Tuning a nanobody against a cyclic nucleotide-binding domain

The target is a cyclic nucleotide-binding domain-containing protein from Leptolyngbyales, or possibly one domain of it. The site spans a helix, several strands and nearby loops, offering a hydrophobic patch bordered by charged side chains and exposed backbone.

Target sequence: MSQGVYKGPFILGILSESDICWLREVGTIEEIPAGTVLIEGGKPLTSFYIILGGRLSVSVQEPEPHEVTQISVGEVLGEMSFVDTTPPLATVTAIDDCLVLSVSHYKLASKFQQDTGFAYRFYRAIALFLSSRLRRTTAQLGYGGTHE

The starting binder, a 125-residue nanobody: QVQLVESGGGSVQAGGSLRLSCAASGSTSKLYAYGWFRQAPGKEREGVAALNPLFEVTYYANSVKGRFTVSLDNAKNTVYLQMNSLKPEDTALYYCAATDSKGLYGLREEGYNYWGQGTQVTVSA

Predicted complex (target, then binder):
């Protein structure tokens, strides 16, 4: 697991307890063996994942296949494909045995129509998560140079 | 304010069993997860076991899988660590920890913001 300097707020903290209970009830807990490709870049993705345990590698194909980062417990996947309905750009592969909560995009979209409060909280959580991930990625690029 | 008090530590021969308890008091309705950590002499503190009742998941360090079991009595706000098949390598000061964050932290200690004072476990050969 990457031991980066991530100390930002946890995105699930925006969701209410009932929101999280709903996600757990409608989602499926899946065991993902080490080496399994959970998300294949370029292929349609219809699930949102919350990582419950383990570490996963995020890699891209261009210019050659390489790992860009690792993610672990408490992080989410499939949020961008849910937001913009495009296939993911990166491939996500389990490094060790992982546990994930899988929630269909269809169930999320249906819930949003029924509960605008949930929709607000969920999108805010995604926004905070993406902001944190962007800051972490930017800091990692800076660590390849000089210290301030 | 949350207070955590560990108990159940002691000395035991290798192969033996102990059950640690951690009683939480104060504003315990805000607690979302509990963990057990340990620190052996000369080593850094490491995660041993944890549970998150909201997501219904448990975590174990590889060194204790199959031997240790973490559980929660929600009515008593008490978390337990059942330690079976103890080895001398399990000798350490054991800490109970909890978090009031809805996040998932597994065995990462930085996610836990309430800590007990620890209880000593000594396993002799």
């Amino acid at each position: 697991m990457s031991q980066g300097v991530y100390k930002g707020p946890f995105i699930l903290g925006i969701l209410s307890e009932s929101d999280i209970c709903w996600l757990r009830e409608v989602g499926t807990i899946e065991e993902i063996p080490a080496g399994t490709v959970l998300i294949e870049g370029g292929k349609p993705l219809t699930s949102f994942y919350i990582i419950l345990g383990g570490r996963l590698s995020v890699s891209v194909q261009e210019p050659e296949p390489h790992e860009v980062t690792q993610i672990s417990v408490g992080e989410v996947l499939g949020e961008m494909s849910f937001v913009d309905t495009t296939p993911p750009l990166a491939t996500v592969t389990a490094i060790d045995d992982c546990l994930v909560l899988s929630v269909s995009h269809y169930k999320l979209a249906s819930k949003f129509q029924q509960d605008t409060g949930f929709a607000y909280r969920f999108y805010r959580a995604i926004a905070l998560f993406l902001s944190s991930r962007l800051r972490r990625t930017t800091a990692q690029l800076g660590y390849g140079g000089t210290h301030e | 304010q949350v207070q955590l008090v560990e108990s159940g530590g002691g000395s035991v021969q290798a192969g033996g069993s102990l059950r640690l308890s951690c009683a939480a008091s104060g504003s315990t309705s805000k607690l979302y997860a509990y963990g057990w950590f340990r620190q052996a002499p000369g080593k850094e503190r490491e995660g041993v076991a944890a549970l998150n009742p909201l997501f219904e998941v448990t975590y174990y360090a590889n060194s204790v899988k199959g031997r240790f079991t973490v559980s929660l009595d929600n009515a008593k706000n008490t978390v337990y660590l059942q330690m079976n098949s103890l080895k001398p390598e399990d000798t350490a000061l054991y800490y109970c920890a909890a978090t009031d964050s809805k996040g998932l932290y597994g065995l990462r200690e930085e996610g836990y913001n309430y800590w007990g004072q620890g209880t000593q476990v000594t396993v002799s050969a």

Every structure and binding effect described here is computed, not measured. Numbering runs sequentially along each chain, with no antibody scheme, and residues belong to the binder unless marked as the target's.

At the start, CDR2 residues L54, F55, V57 and Y59 and CDR3 residue L104 cover the patch around target I20 and L52, while Y32, E56, K102 and R108 add polar contacts. Each round makes replacements in the best design so far and is judged against it.

Round 1. Q: Is predicted binding diminished by Y32->K + R108->D + E110->D? A: No, it is about the same, and the starting design stays. In CDR1, lysine trades the tyrosine's hydrogen bond to target E17 for a salt bridge. In CDR3, D108 loses the arginine's hydrogen bond to the backbone of target V73, position 110 has no lasting contact either way, and Y105 picks up target P9. The gains and losses may simply cancel.

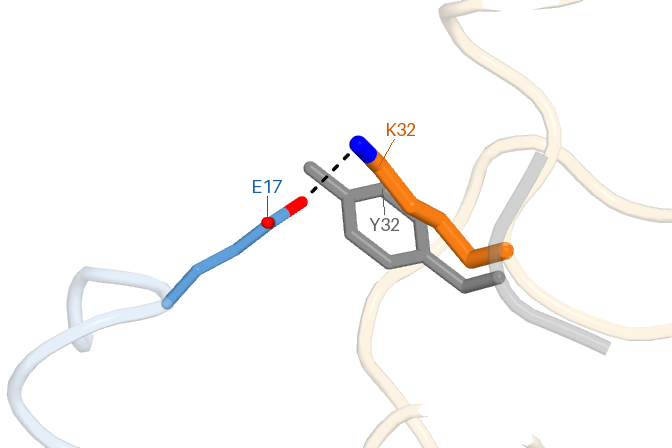
Y32->K beside target E17, with the old side chain gray, the new one orange and the target's residue blue. These views use one predicted model apiece and draw its polar contacts as dashes; only those that persist from model to model count as bonds in the text.

Round 2. Q: Is L104->P + G106->A likely to hurt the interaction? A: Yes, the prediction is far worse, with no reliable bound structure. In the starting CDR3, L104 rests against target L12, L52 and G74, and G106 grazes target V73. Both replacements restrict the backbone, which may strain this version of the loop, but neither can be blamed individually.

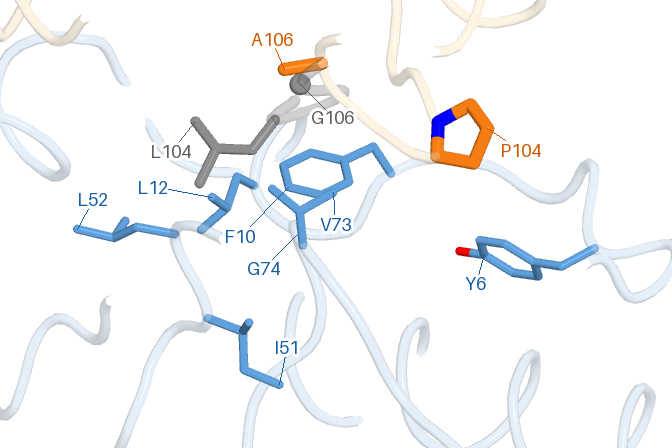
L104->P + G106->A laid onto the earlier pose, near target L12, L52, V73 and G74.

Round 3. Q: Should S101->D + L104->Y bind worse than the best design so far? A: Yes, it is predicted to be much worse, and no convincing complex emerges. S101 only brushes target F10, while L104 sits on the hydrophobic patch. A charge beside that target ring could be costly, as could a bulky tyrosine in the leucine's place.

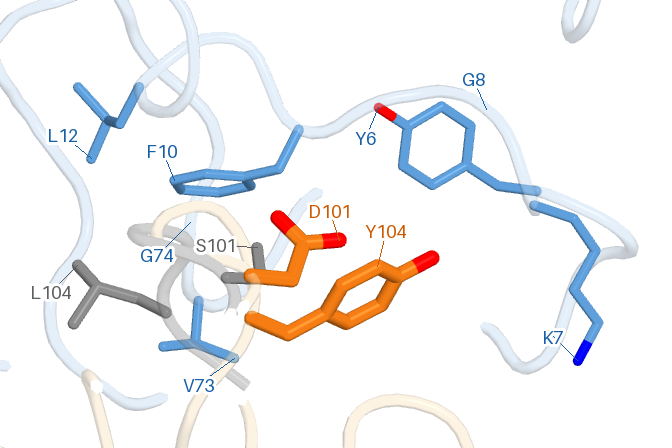
S101->D + L104->Y overlaid on the earlier pose, with target F10, L12, V73 and G74.

Round 4. Q: True or false: P53->N + L104->P + R108->D is modelled to bind less tightly. A: False; it is modelled to bind more tightly, and all three replacements carry forward. P104 keeps the leucine's contacts with target L52 and G74 and meets target F10 instead of L12. D108 exchanges a hydrogen bond to the target backbone for a salt bridge with target K7, while N53, like the proline before it, only skims target R24. Elsewhere, L54, F55 and E110 gain packing as Y59 and K102 lose some. The credit belongs to the combination.

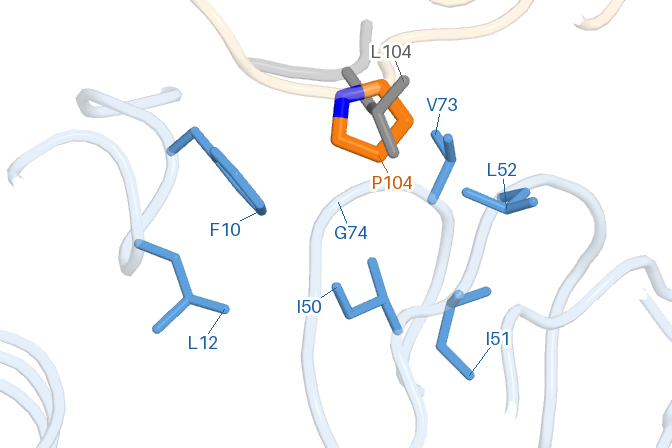
L104->P among target F10, L12, L52, V73 and G74.

Round 5. Q: Is computed binding lower or higher after L54->K + Y59->H + G103->H? A: Far lower, with no dependable placement on the target. Beforehand, L54 lies against target E17 and I20, Y59 packs against target L52 and hydrogen-bonds to its backbone, and G103 lightly touches target F10. The variant may both disrupt CDR2 packing and crowd CDR3 by adding a side chain where there was none.

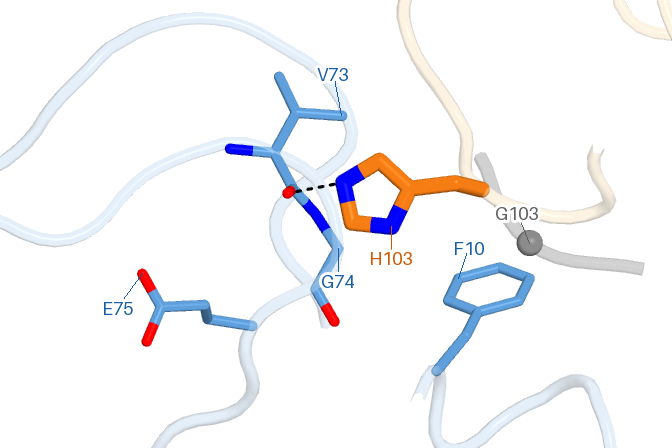
G103->H near target F10, V73, G74 and E75.

Round 6. Q: Is the F55->G + E56->S version expected to be a better binder? A: No, a far poorer one, and its position on the target is uncertain. F55 nestles among target F10, I20, L52 and L101, and E56 forms a salt bridge with target R24. Glycine removes the ring and serine the charge, so CDR2 probably loses hydrophobic burial and electrostatic attraction together.

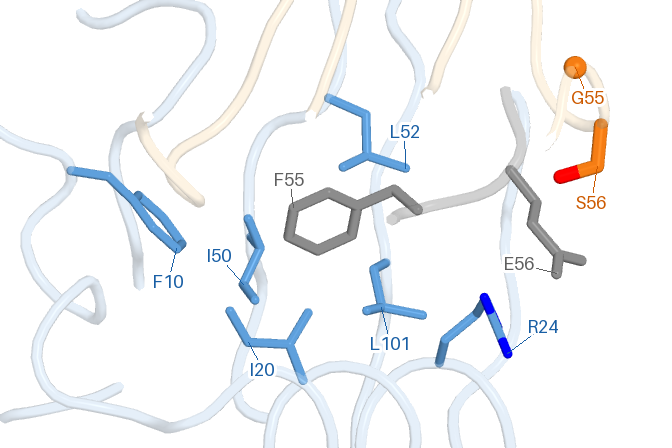
F55->G + E56->S placed on the earlier pose, with target I20, R24, L52 and L101.

Round 7. Q: Does F55->P + Y59->A + D108->W diminish predicted binding? A: Yes, greatly, leaving no trustworthy complex to inspect. The replacements remove the F55 and Y59 rings from around target L52, along with the acid that pairs with target K7. Proline and alanine are nonpolar but may be too small to stand in for those rings.

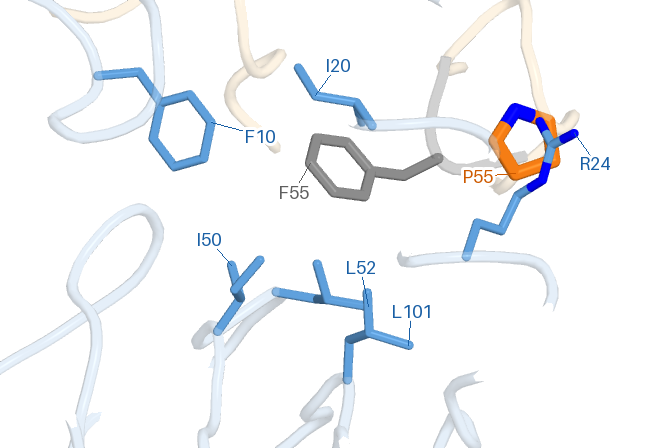
F55->P laid onto the earlier pose, near target F10, I20, L52 and L101.

Round 8. Q: Is G106->A likely to hurt the interaction? A: No, it is predicted to help, and it joins the best design so far. Glycine grazes target V73, and alanine grazes target L52 as well, a difference too small to explain much. The methyl group may fill a little space or steady CDR3. P104 and A106 fare badly together in round 2, so their value appears to depend on N53, D108 or both.

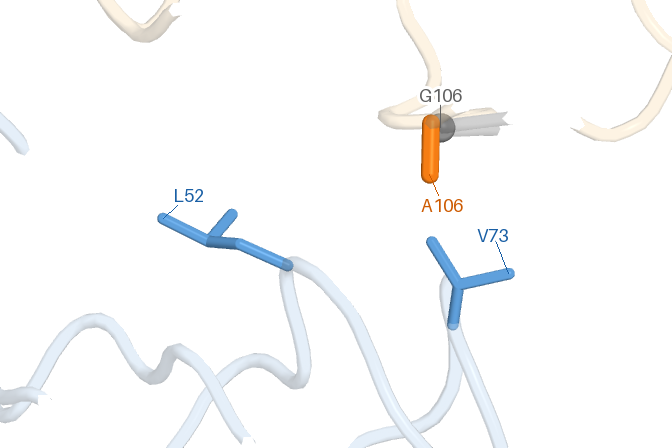
G106->A beside target L52 and V73.

Round 9. Q: Should we expect Y32->N + F55->D + Y59->D to bind worse? A: Yes, far worse in the prediction, which finds no clear binding arrangement. Y32 had been hydrogen-bonding to target E17, F55 covering target I20, L52 and L101, and Y59 holding target L52. Burying aspartate against hydrocarbon costs it its surrounding water, a plausible part of the penalty.

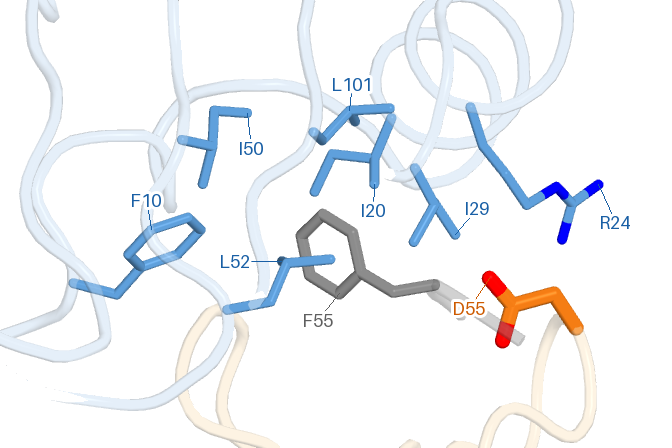
F55->D overlaid on the earlier pose, with target I20, L52 and L101.

Round 10. Q: True or false: V57->H + Y59->N + P104->L is computed to bind less tightly. A: True, by a wide margin. V57 by now touches target I29 and L99, of which histidine keeps only the first. N59 loses the tyrosine's packing and hydrogen bond at target L52. L104 retains target L52 but gives up the proline's contacts with target F10, V73 and G74, and K102 loses its bond to target G13. Both loops seem to loosen.

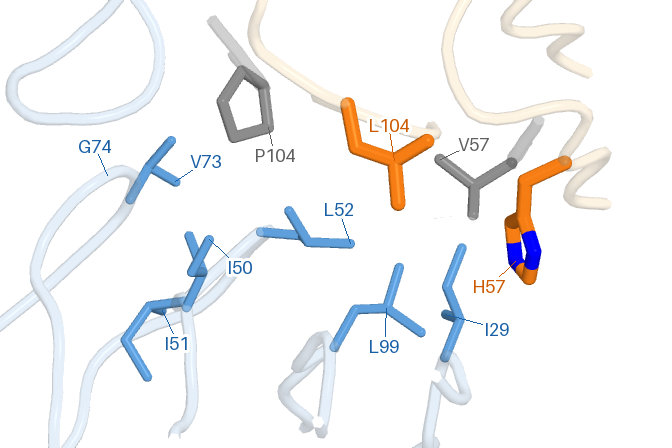
V57->H + P104->L with target I29, L52, V73, G74 and L99.

Round 11. Q: Is predicted binding lower or higher after T99->S? A: Neither; it is essentially the same, and T99 stays. Neither side chain makes a lasting target contact from this CDR3 position, so the lost methyl group probably matters little.

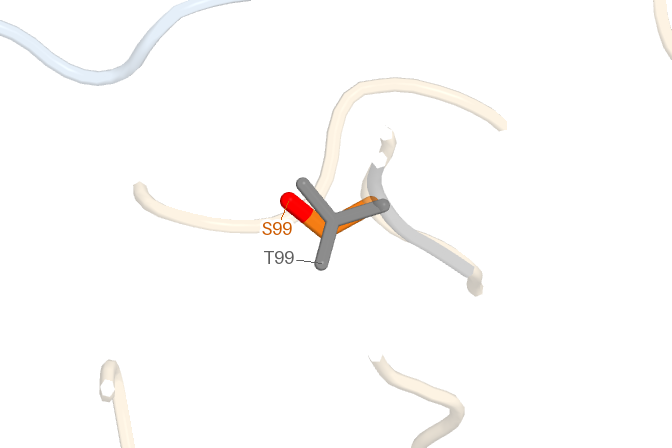
T99->S, with no target residue close enough to draw.

Round 12. Q: Does L54->D + V57->F + K102->N make a better predicted binder? A: No, a much poorer one, without a credible bound structure. K102 had been hydrogen-bonding to the backbone of target G13 and L15 and leaning on target I20, a reach asparagine probably lacks. Aspartate at 54 would bring like charges together near target E17, and phenylalanine may crowd the valine's spot by target I29 and L99.

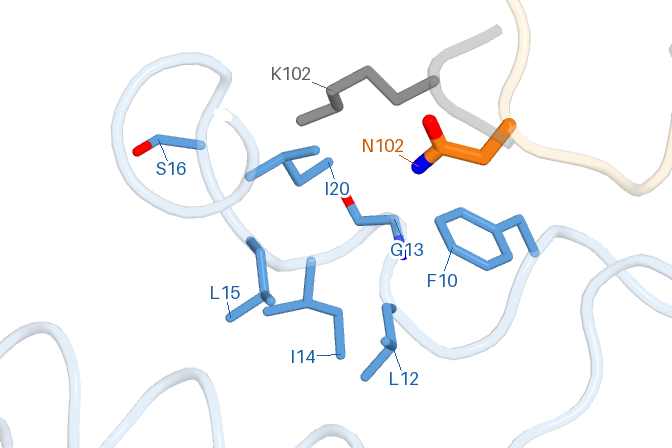
K102->N placed on the earlier pose, near target G13, L15 and I20.

Round 13. Q: Is modelled binding diminished in the L54->T variant? A: Yes, sharply. The backbone hydrogen bond with target R24 survives, but packing against target E17 and I20 disappears. F55 also loses target I20 and K102 its bond to target G13, and new contacts with target L12 and V73 do not compensate. This lone replacement suggests that leucine's reach onto the target helix matters.

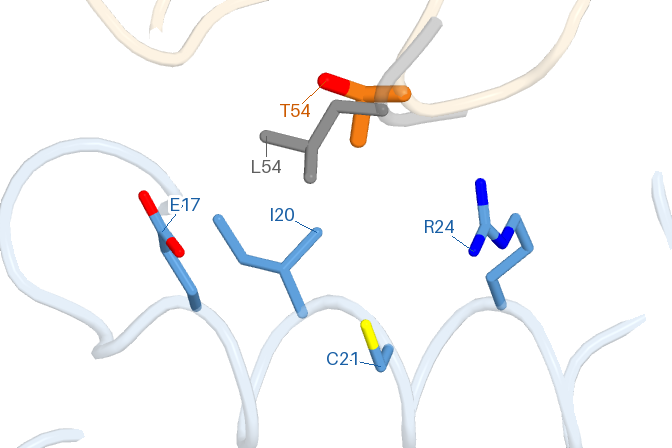
L54->T facing target E17, I20, C21 and R24.

Round 14. Q: Is L54->N likely to hurt the interaction? A: Yes, the predicted loss is large. Asparagine also keeps the backbone bond with target R24 and loses the packing against target E17 and I20, this time without other contact changes. It resembles leucine in size but is polar, which points to a need for nonpolar surface here.

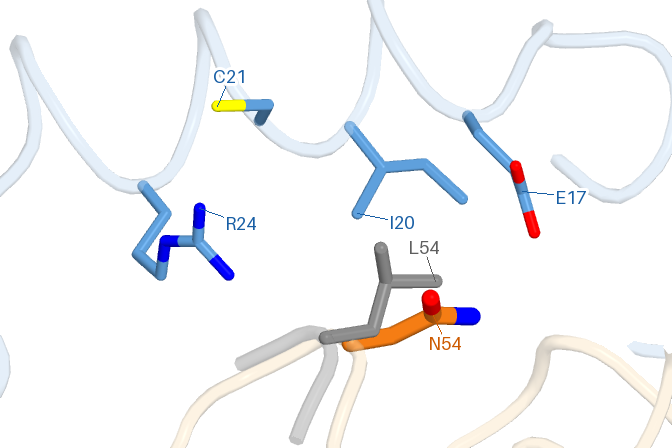
L54->N facing target E17, I20, C21 and R24.

Round 15. Q: Should E56->G + G103->E + P104->L bind worse than the best design so far? A: Yes, it is predicted to be worse. E103 adds packing against target F10 and L12 and a hydrogen bond to the backbone of target G13, while L104 swaps target F10 for L12. G56, however, forfeits the salt bridge with target R24. That loss, or a change in loop flexibility, may outweigh the new contacts.

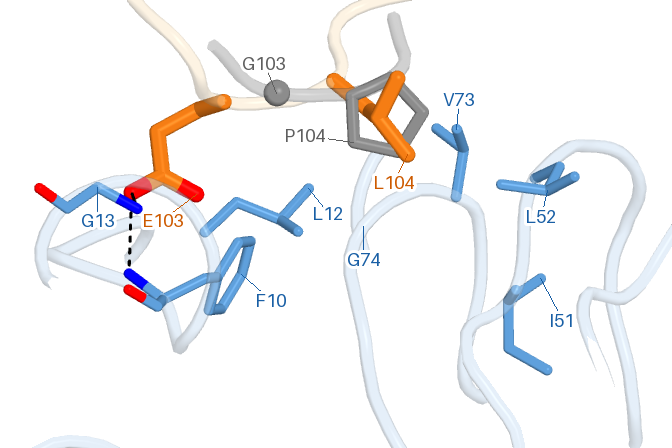
G103->E + P104->L with target F10, L12, G13 and L52.

Round 16. Q: True or false: Y105->V + E109->P is predicted to bind less tightly. A: False; the prediction is tighter, and both replacements are kept. Y105 brushes target F10 and V73, valine brushes only the latter, and position 109 has no steady contact before or after. The larger changes are in CDR2: V57 gains target L52, while Y59 leaves that residue to pack against target G53 and hydrogen-bond to the backbone of target G54. Reshaping CDR3 may help indirectly, though the contacts do not show how.

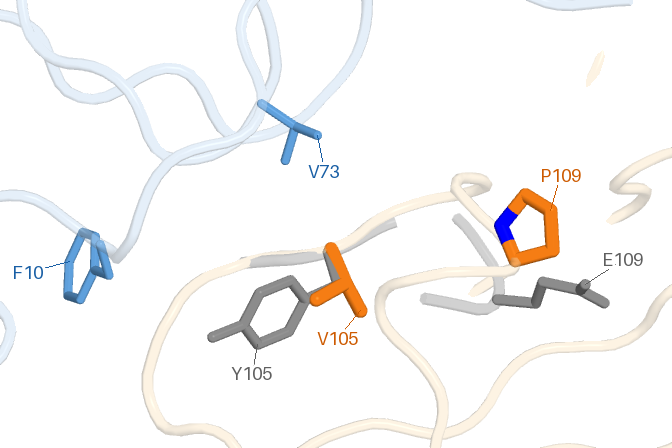
Y105->V + E109->P with target F10 and V73.

Round 17. Q: Is computed binding lower or higher after T99->S + G103->E + P104->L? A: Much lower. S99 stays out of contact, E103 packs against target F10 and L12 and bonds to the nearby target backbone, and L104 again trades target F10 for L12. But the nanobody shifts, with V57 losing target I29 and L52 and Y59 losing target G53. E56 is intact this time, which casts suspicion on the changes at 103 and 104 without separating them.

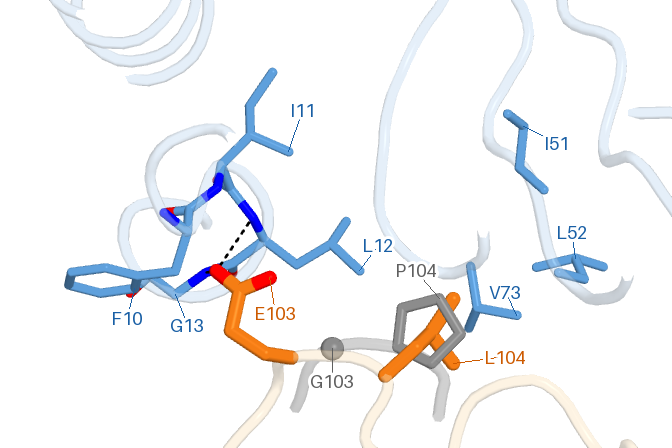
G103->E + P104->L near target F10, L12, G13 and V73.

Round 18. Q: Is the L54->I + P104->D + E110->Q version expected to be a better binder? A: No, a far poorer one, with no reliable fit to the target. Aspartate puts a charge where P104 meets target F10, L52, V73 and G74. Isoleucine branches closer to the backbone than leucine and may fit target E17 and I20 less well. E110 only skims target K7, making it a less obvious suspect.

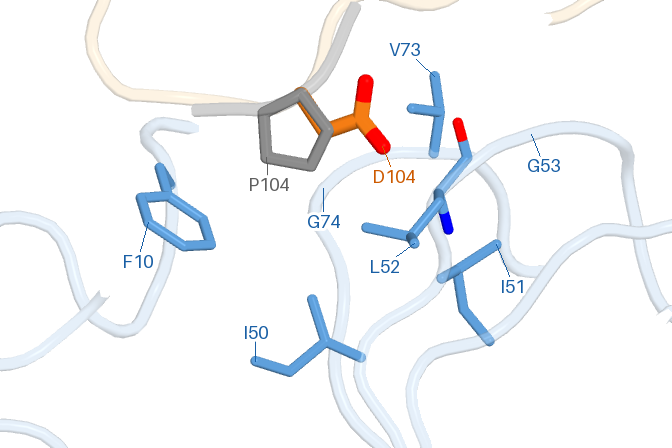
P104->D laid onto the earlier pose, with target F10, L52, V73 and G74.

The best design overall comes from round 16 and carries P53->N + L104->P + Y105->V + G106->A + R108->D + E109->P. It is predicted to bind far better than the start, with a confidently modelled interface.

Final sequence: QVQLVESGGGSVQAGGSLRLSCAASGSTSKLYAYGWFRQAPGKEREGVAALNNLFEVTYYANSVKGRFTVSLDNAKNTVYLQMNSLKPEDTALYYCAATDSKGPVALDPEGYNYWGQGTQVTVSA

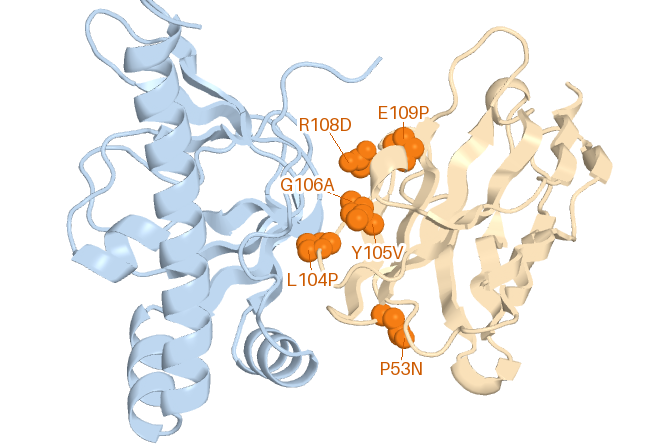
The whole final complex, with the target pale blue, the binder pale orange and side chains that differ from the start as orange spheres.

So what does this target want? The predictions favor a hydrophobic CDR2: leucine at 54 against target E17 and I20, an aromatic ring at 55 over target I20, L52 and L101, and a compact valine at 57 against target I29, L52 and L99. Tyrosine at 59 combines packing with hydrogen bonds to the backbone of target G54 and D97. The evidence is cleanest for L54, the only one of these replaced on its own.

In CDR3, they favor a long lysine at 102 reaching the backbone of target G13 and L15, proline at 104 on the hydrophobic patch and alanine at 106 beside target V73, in the company of N53, V105, D108 and P109. Around the rim, the final model matches polar partners: K30 and Y32 with target E17, E56 with target R24, framework K65 with target D97, and D108 with target K7.

The predictions argue against polar replacements at 54, and against combinations that strip the rings from 55 and 59, put acids on the hydrophobic patch, enlarge G103 or undo P104. Extra contacts in one loop seem worth little when they unseat the other.